The binder covers a patch of ferredoxin from Bacillales where a cysteine-rich loop runs into a short, alanine-rich helix. Small and nonpolar side chains fill the middle of this surface, and acidic residues line its rim.

Target sequence: MAKYTMVDKDTCIACGACGAAAPDLFDYDDEGIATAILDDNQGITEIDSDLEDDLLDAEEGCPTESIKVSNEPFHSHVGS

Starting sequence of the 86-residue helical minibinder: SRRRERFFAEMRREERRIAELLRRKVRSPEELTREGIGELFRENGLEPQGPVAAGAAAAVKRVFGEEAVQRFAHAHREYLAEVRAQ

A model of the two together, with the target as the first chain:
């Protein structure tokens, strides 16, 4: 089943947990706040099945629940 | 991996420490404001980012429940911005 992800930047506390769990999916901006790097945090890119375990680890390990995971693209400007 | 394991081990250790601090020093989740969190962190030498911050969020959840975590997250985000602006 397809998975999508984005970071809630309003609740991210720059703890580094998600980058530790899923370095291929999350990196940090200049302030240390996490960003889903595949699509600049838009949450509309299907996550490669090879990365799903890391994604779920990042979601589980985020202490403020700032890593959002969905089976549908997140609501934003979807180009299709 | 070894980095992932070290991170979460440190986070859990800090969670236990900070939970004790919260029980002694924070009477209710309404005290989890930018100012209250700043005082708690500065007085106890707590890093406002990294595994210490992760432990703090987990401690808030343990002591005050899941509903308090979002209050903490927003207030801590303001505190972190204040620290970074200095």

Every structure and effect described here comes from computational prediction, with no binding measured. All changes are in the binder, and each mutant is compared with the parent sequence, the best design up to that point.

## Mutant 1: H76V

H76, in the binder's fourth helix, rests against target I13. Valine here is predicted to leave binding about the same, so the parent sequence stays. V76 makes no lasting contact, suggesting that the histidine contributes little.

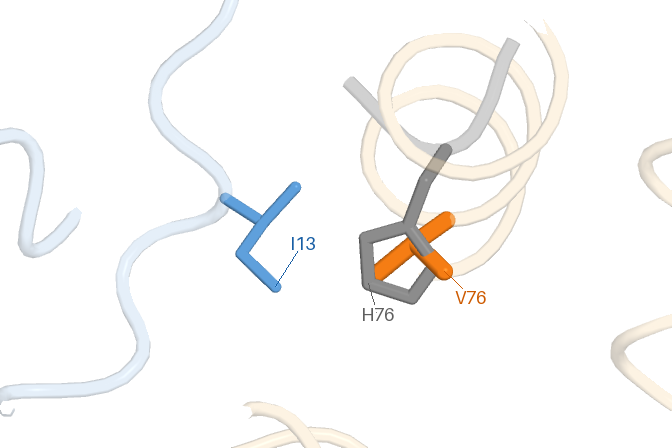
H76V beside target I13, with the old side chain in gray, the new one in orange and target residues in blue. In every panel, a dashed line is a polar contact in that particular model; the text follows the consensus of the predictions, so the two can differ.

## Mutant 2: E66Q+A73K

Binder E66 lies near the like-charged target E65, while A73 sits against target T11 and T64. The pair is expected to reduce affinity and is dropped. The model cannot place this mutant reliably. Lysine may crowd the threonines, though neither change is tested alone.

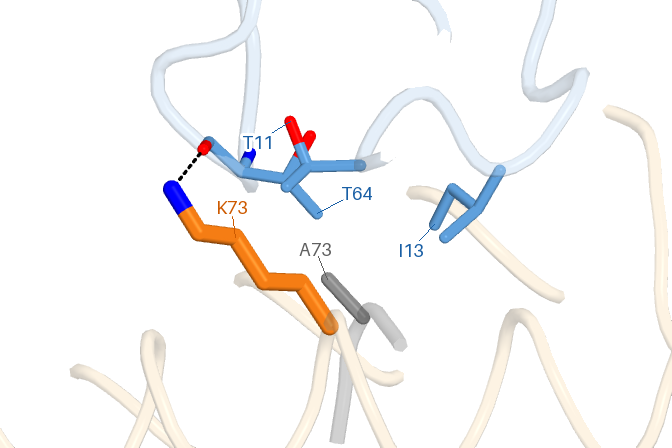
A73K with target T11, I13 and T64.

## Mutant 3: H76Y

The histidine touching target I13 becomes a larger aromatic residue. Predicted affinity is essentially unchanged, and the parent sequence is kept. Y76 also meets I13. Binder K61 gains a salt bridge to target E65 while contacts with target A14 disappear, so gains and losses may cancel.

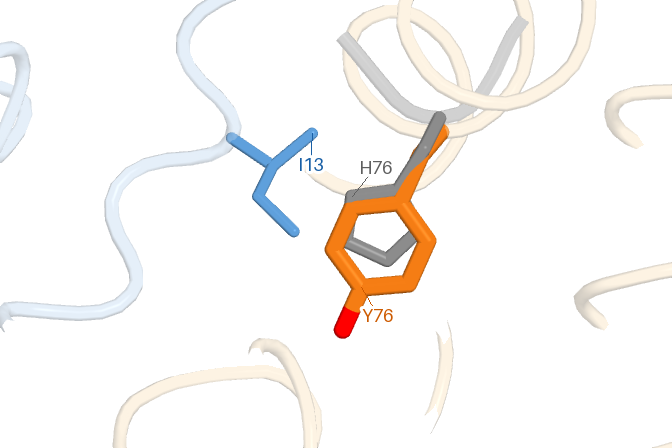
H76Y next to target I13.

## Mutant 4: A57L+L80F

Binder A57, in the third helix, lies against target P63, and L80 grazes target I13, A14 and I33. Enlarging both is predicted to weaken binding, so neither change is retained. No dependable complex emerges, perhaps because at least one site lacks room.

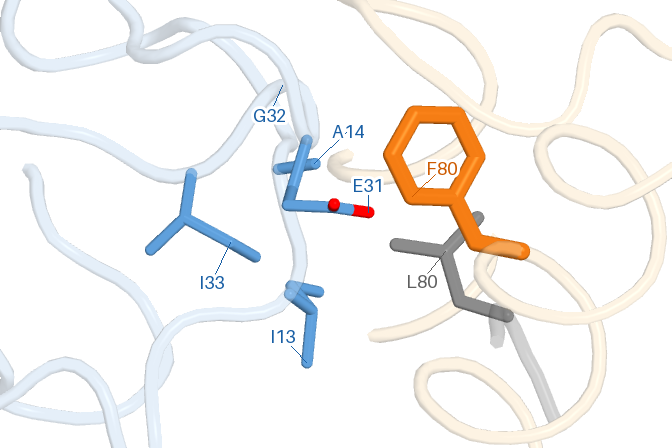
L80F with target I13, A14, E31, G32 and I33.

## Mutant 5: R4K

In the binder's first helix, R4 hydrogen-bonds to the backbone of target A20 and A21 and forms salt bridges with D54 and D57. Lysine is predicted to strengthen binding greatly, and this mutant becomes the parent sequence.

K4 lies against both alanines and keeps the bridge to D57. Elsewhere, binder M11 reaches target P63 and R77 reaches target C12. A slimmer side chain with the same charge may let the binder settle more closely, outweighing the lost polar bonds.

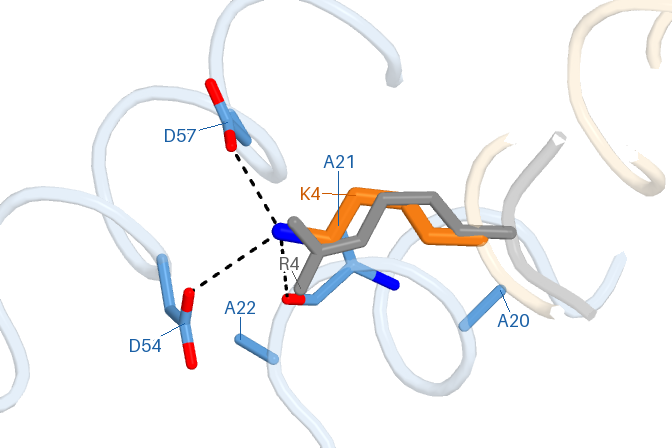
R4K among target A20, A21, A22, D54 and D57.

## Mutant 6: K61R+Q70L

Binder K61 only brushes target P63 and E65, whereas Q70 hydrogen-bonds to the backbone of target T64. Together the changes are expected to enhance affinity, and both are carried forward. R61 donates a hydrogen bond to the P63 backbone, and L70 leans on target T11. Either arginine's longer reach or leucine's nonpolar surface could account for the gain.

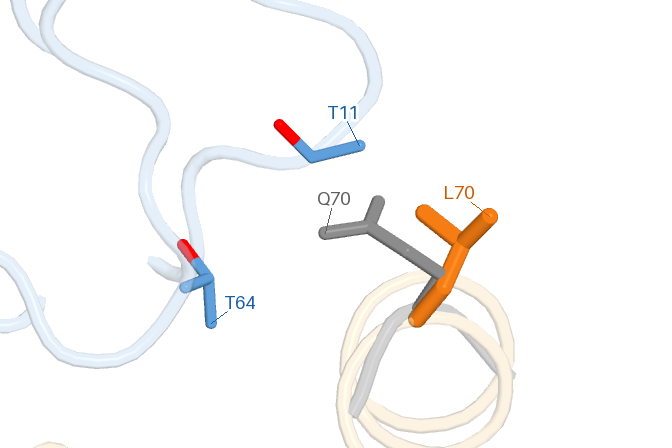
Q70L with target T11 and T64.

## Mutant 7: R61I+R84E

Binder R61 bonds to the target's P63 backbone, and R84 bonds to its D30 backbone while touching E31. Replacing both arginines is predicted to weaken binding, and the parent sequence stands. The new residues make only glancing contact. Isoleucine cannot supply a side-chain hydrogen bond, and glutamate brings negative charge to an acidic edge, so both are plausible causes.

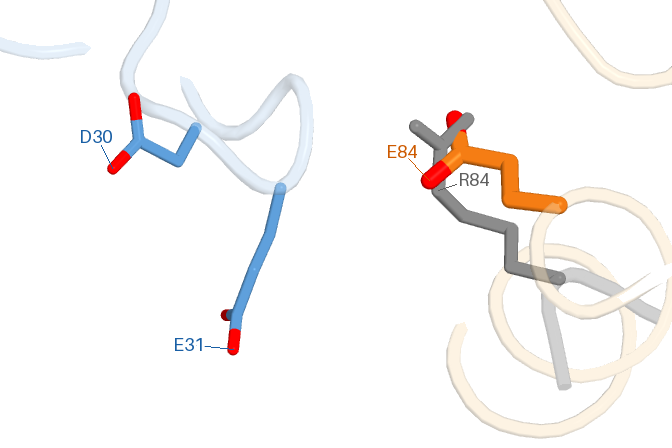
R84E near target D30 and E31.

## Mutant 8: H76Y

H76 still touches target I13, but the parent sequence now carries R4K+K61R+Q70L. In this setting tyrosine is expected to enhance affinity, and it is adopted.

Y76 keeps the I13 contact. Binder K4 adds a salt bridge to target D54 and A53 meets target C15, although contacts with target A14 and C12 are lost. The earlier changes may position the ring more favorably, which shows why a neutral substitution can be worth retesting.

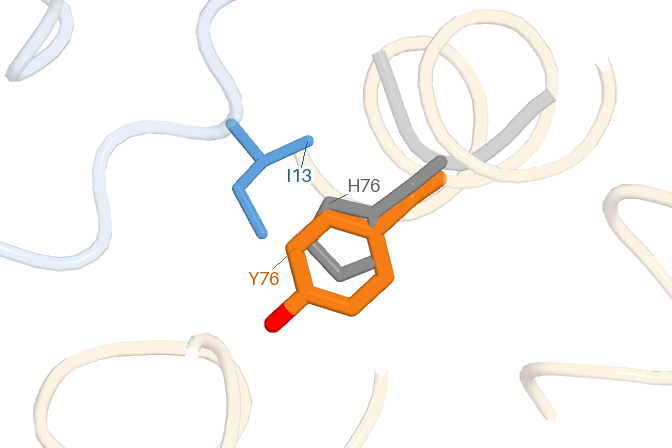
H76Y against target I13.

## Mutant 9: P51S+A57L

Binder P51 lightly touches target C15, and A57 sits against target P63. A large drop in affinity is expected, and the pair is discarded. The binder's placement becomes uncertain, as in the other mutant containing A57L. That points to crowding at P63, although losing proline's rigidity could also matter.

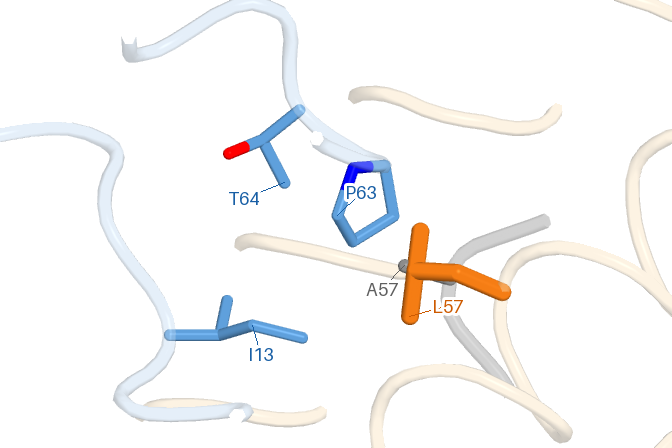
A57L with target I13, P63 and T64.

## Mutant 10: K4Y

Binder K4 touches target A21 and pairs with D54 and D57. Tyrosine is predicted to weaken binding sharply, so lysine stays. Y4 lies against A20 and A21 but cannot form salt bridges. Contact with the alanines seems a poor substitute for positive charge beside the aspartates.

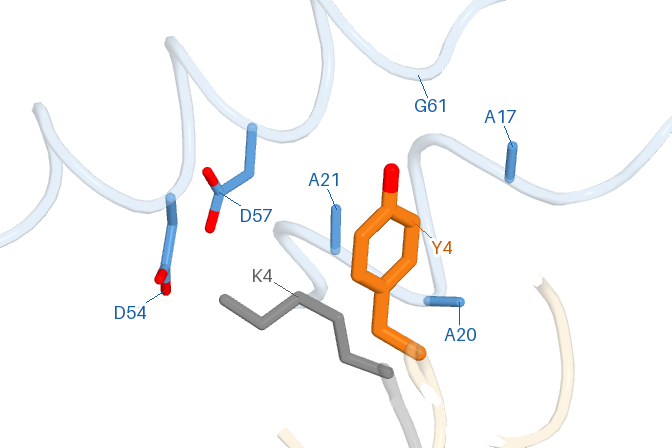
K4Y with target A17, A20, A21, D54, D57 and G61.

## Mutant 11: L70M+A73E

Binder L70 and A73 both contact target T11. This combination is expected to reduce affinity substantially and is set aside. M70 has no steady contact, while E73 presses against T11, I13 and T64. Burying a carboxylate there is probably costly, and the lost leucine contact may add to the penalty.

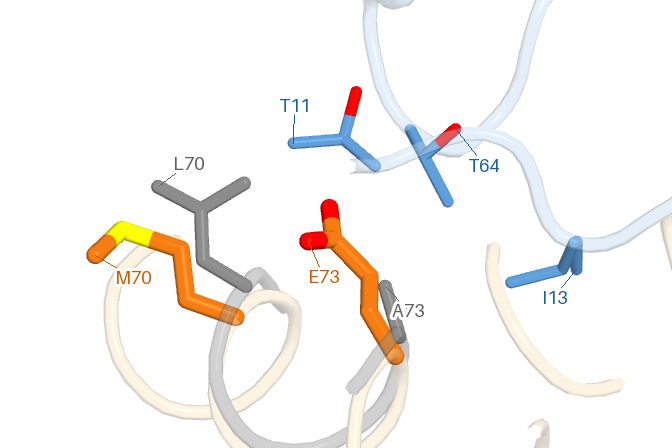
L70M+A73E with target T11, I13 and T64.

## Mutant 12: F8T+R61F

Binder F8 covers target A17, A21 and G61, and R61 bonds to the target's P63 backbone. The changes are predicted to weaken binding severely, leaving the parent sequence in place. Neither new residue holds on to the target. Threonine is probably too short to cover the patch, and phenylalanine cannot replace arginine's hydrogen bond.

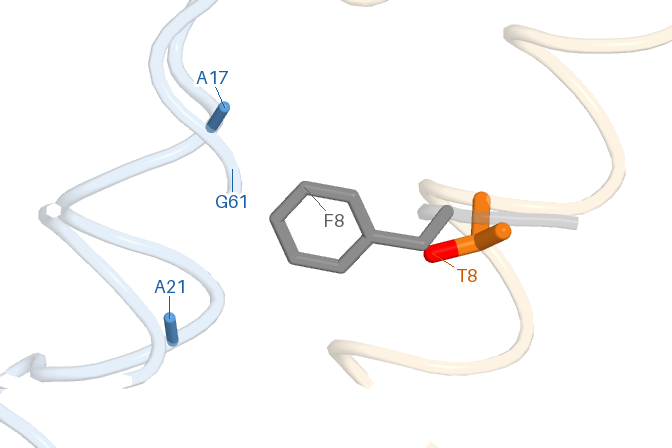
F8T with target A17, A21 and G61.

## Mutant 13: K4H+E66A

Binder K4 bridges to target D54 and D57, while E66 sits near target E65. Affinity is expected to fall, and the mutant is not kept. Alanine removes the like-charge pairing, and binder R61 gains a salt bridge to E65. However, the mostly neutral H4 touches only target A21, and losing the aspartate bridges probably costs more.

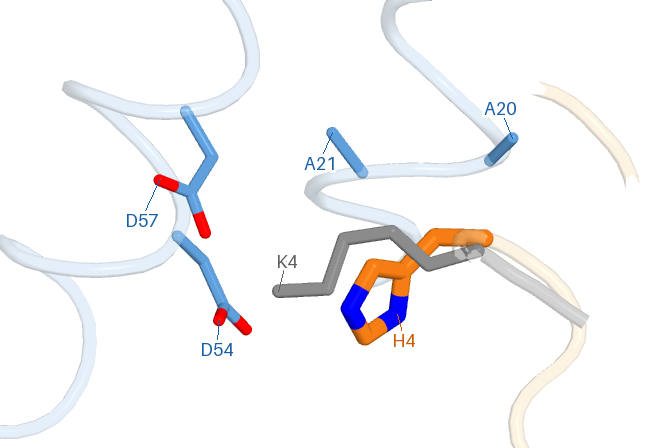
K4H with target A20, A21, D54 and D57.

## Mutant 14: A54V+A58L

In the binder's third helix, A54 contacts target C15 and A58 skims target P63. The bulkier pair is predicted to weaken binding markedly and is rejected. No reliable arrangement is found, suggesting that this helix face lies too close to the target to accept both.

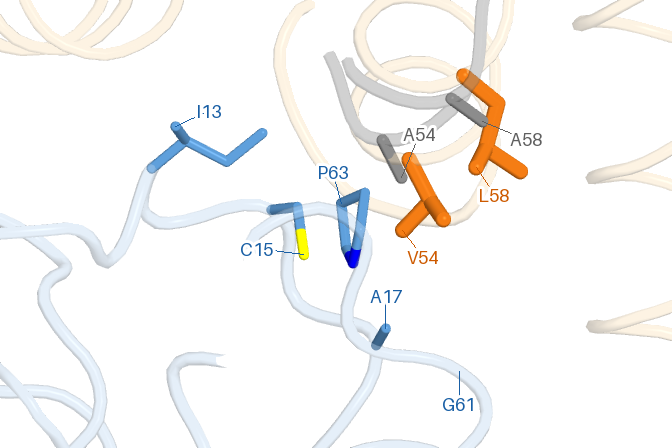
A54V+A58L with target I13, C15, A17, G61 and P63.

## Mutant 15: V69F

Binder V69 rests on target T64. With phenylalanine, a steep loss of affinity is expected, so valine remains. The model no longer settles on a trustworthy complex, probably because the ring overfills a space suited to valine.

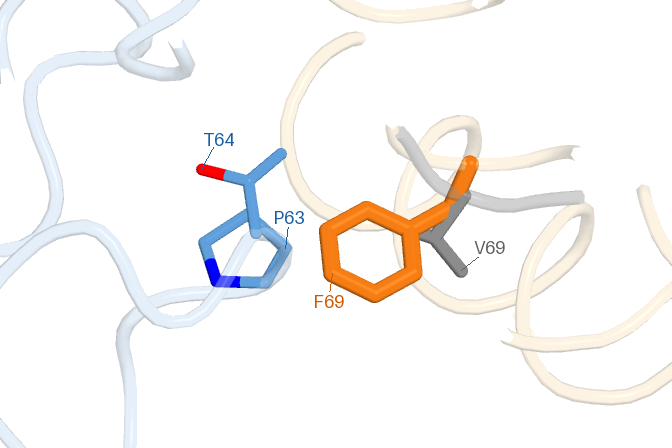
V69F near target P63 and T64.

## Mutant 16: L40F+A75G

Neither L40, in the binder's second helix, nor A75, in its fourth, makes steady contact with the target. The pair is predicted to strengthen binding and joins the parent sequence. Both new residues also stay off the interface, and binder A53 loses its contact with target C15. The contacts do not explain the gain.

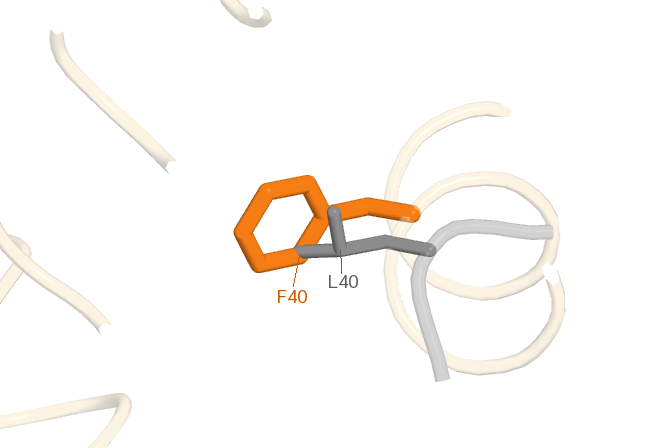
L40F, with no target residue close enough to be drawn.

## Mutant 17: L80V

Binder L80 makes glancing contact with target I13 and A14. Shortening it is expected to have little effect on affinity, and leucine is retained. V80 loses touch with the target, so this position appears peripheral.

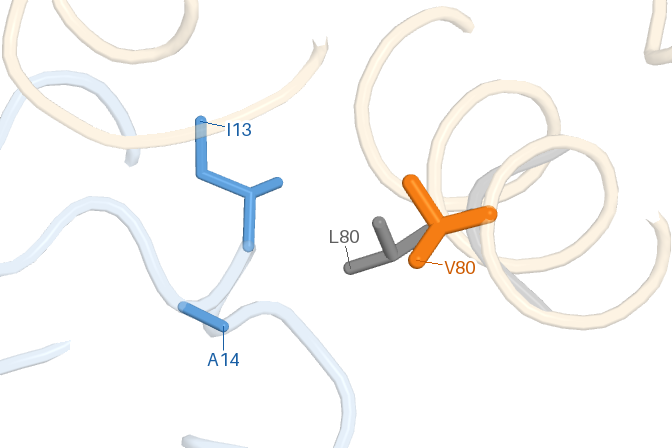
L80V with target I13 and A14.

## Mutant 18: F8Y

The ring of binder F8 spans target A17, A21 and G61. Adding a hydroxyl is predicted to weaken binding, and phenylalanine stays. Y8 touches only G61, while binder K4 loses its bridge to target D54 and M11 loses target P63. The polar group probably fits this nonpolar patch poorly and shifts the first helix.

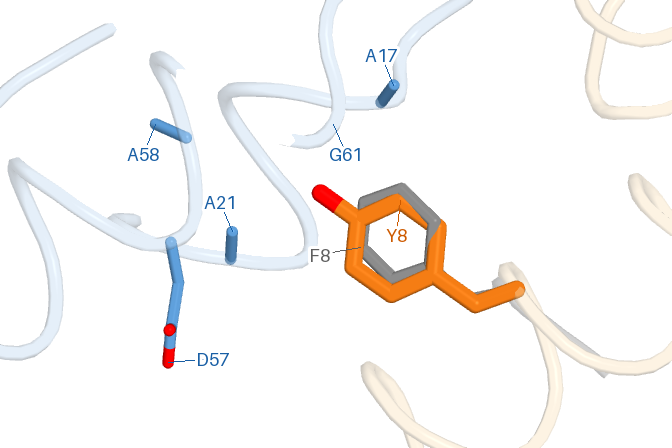
F8Y with target A17, A21, D57, A58 and G61.

## What the target favors

The best design carries R4K+L40F+K61R+Q70L+A75G+H76Y. It is predicted to bind much more strongly than the starting design, with a confidently modelled interface.

Final sequence: SRRKERFFAEMRREERRIAELLRRKVRSPEELTREGIGEFFRENGLEPQGPVAAGAAAAVRRVFGEEAVLRFAHGYREYLAEVRAQ

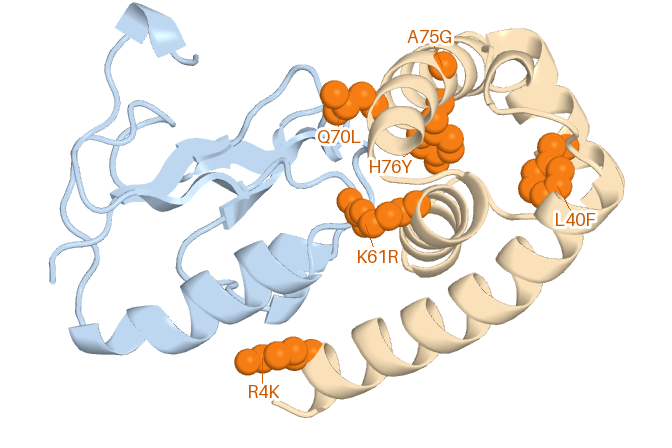
The final complex, with the target in pale blue, the binder in pale orange and side chains that differ from the start as orange spheres.

The predictions favor a nonpolar center flanked by positive residues. On the binder's first helix, lysine is preferred at position 4, facing target D54 and D57. F7 and F8 cover the small residues around target A17, with phenylalanine preferred to tyrosine at position 8, and M11 touches target P63.

The third helix appears to need small residues at positions 54 and 57, against target C15 and P63, although the evidence comes from paired changes. R61 adds a hydrogen bond to the P63 backbone. On the fourth helix, the favored set is compact V69 against target T64, L70 and A73 against T11, and Y76 against I13, where the benefit depends on the surrounding sequence. R77 and R84 bond to the target's backbone.

The predictions argue against removing the charge at position 4, adding bulk at 54, 57, 58 or 69, placing a long charged side chain at 73, or giving up the arginines at 61 and 84 together.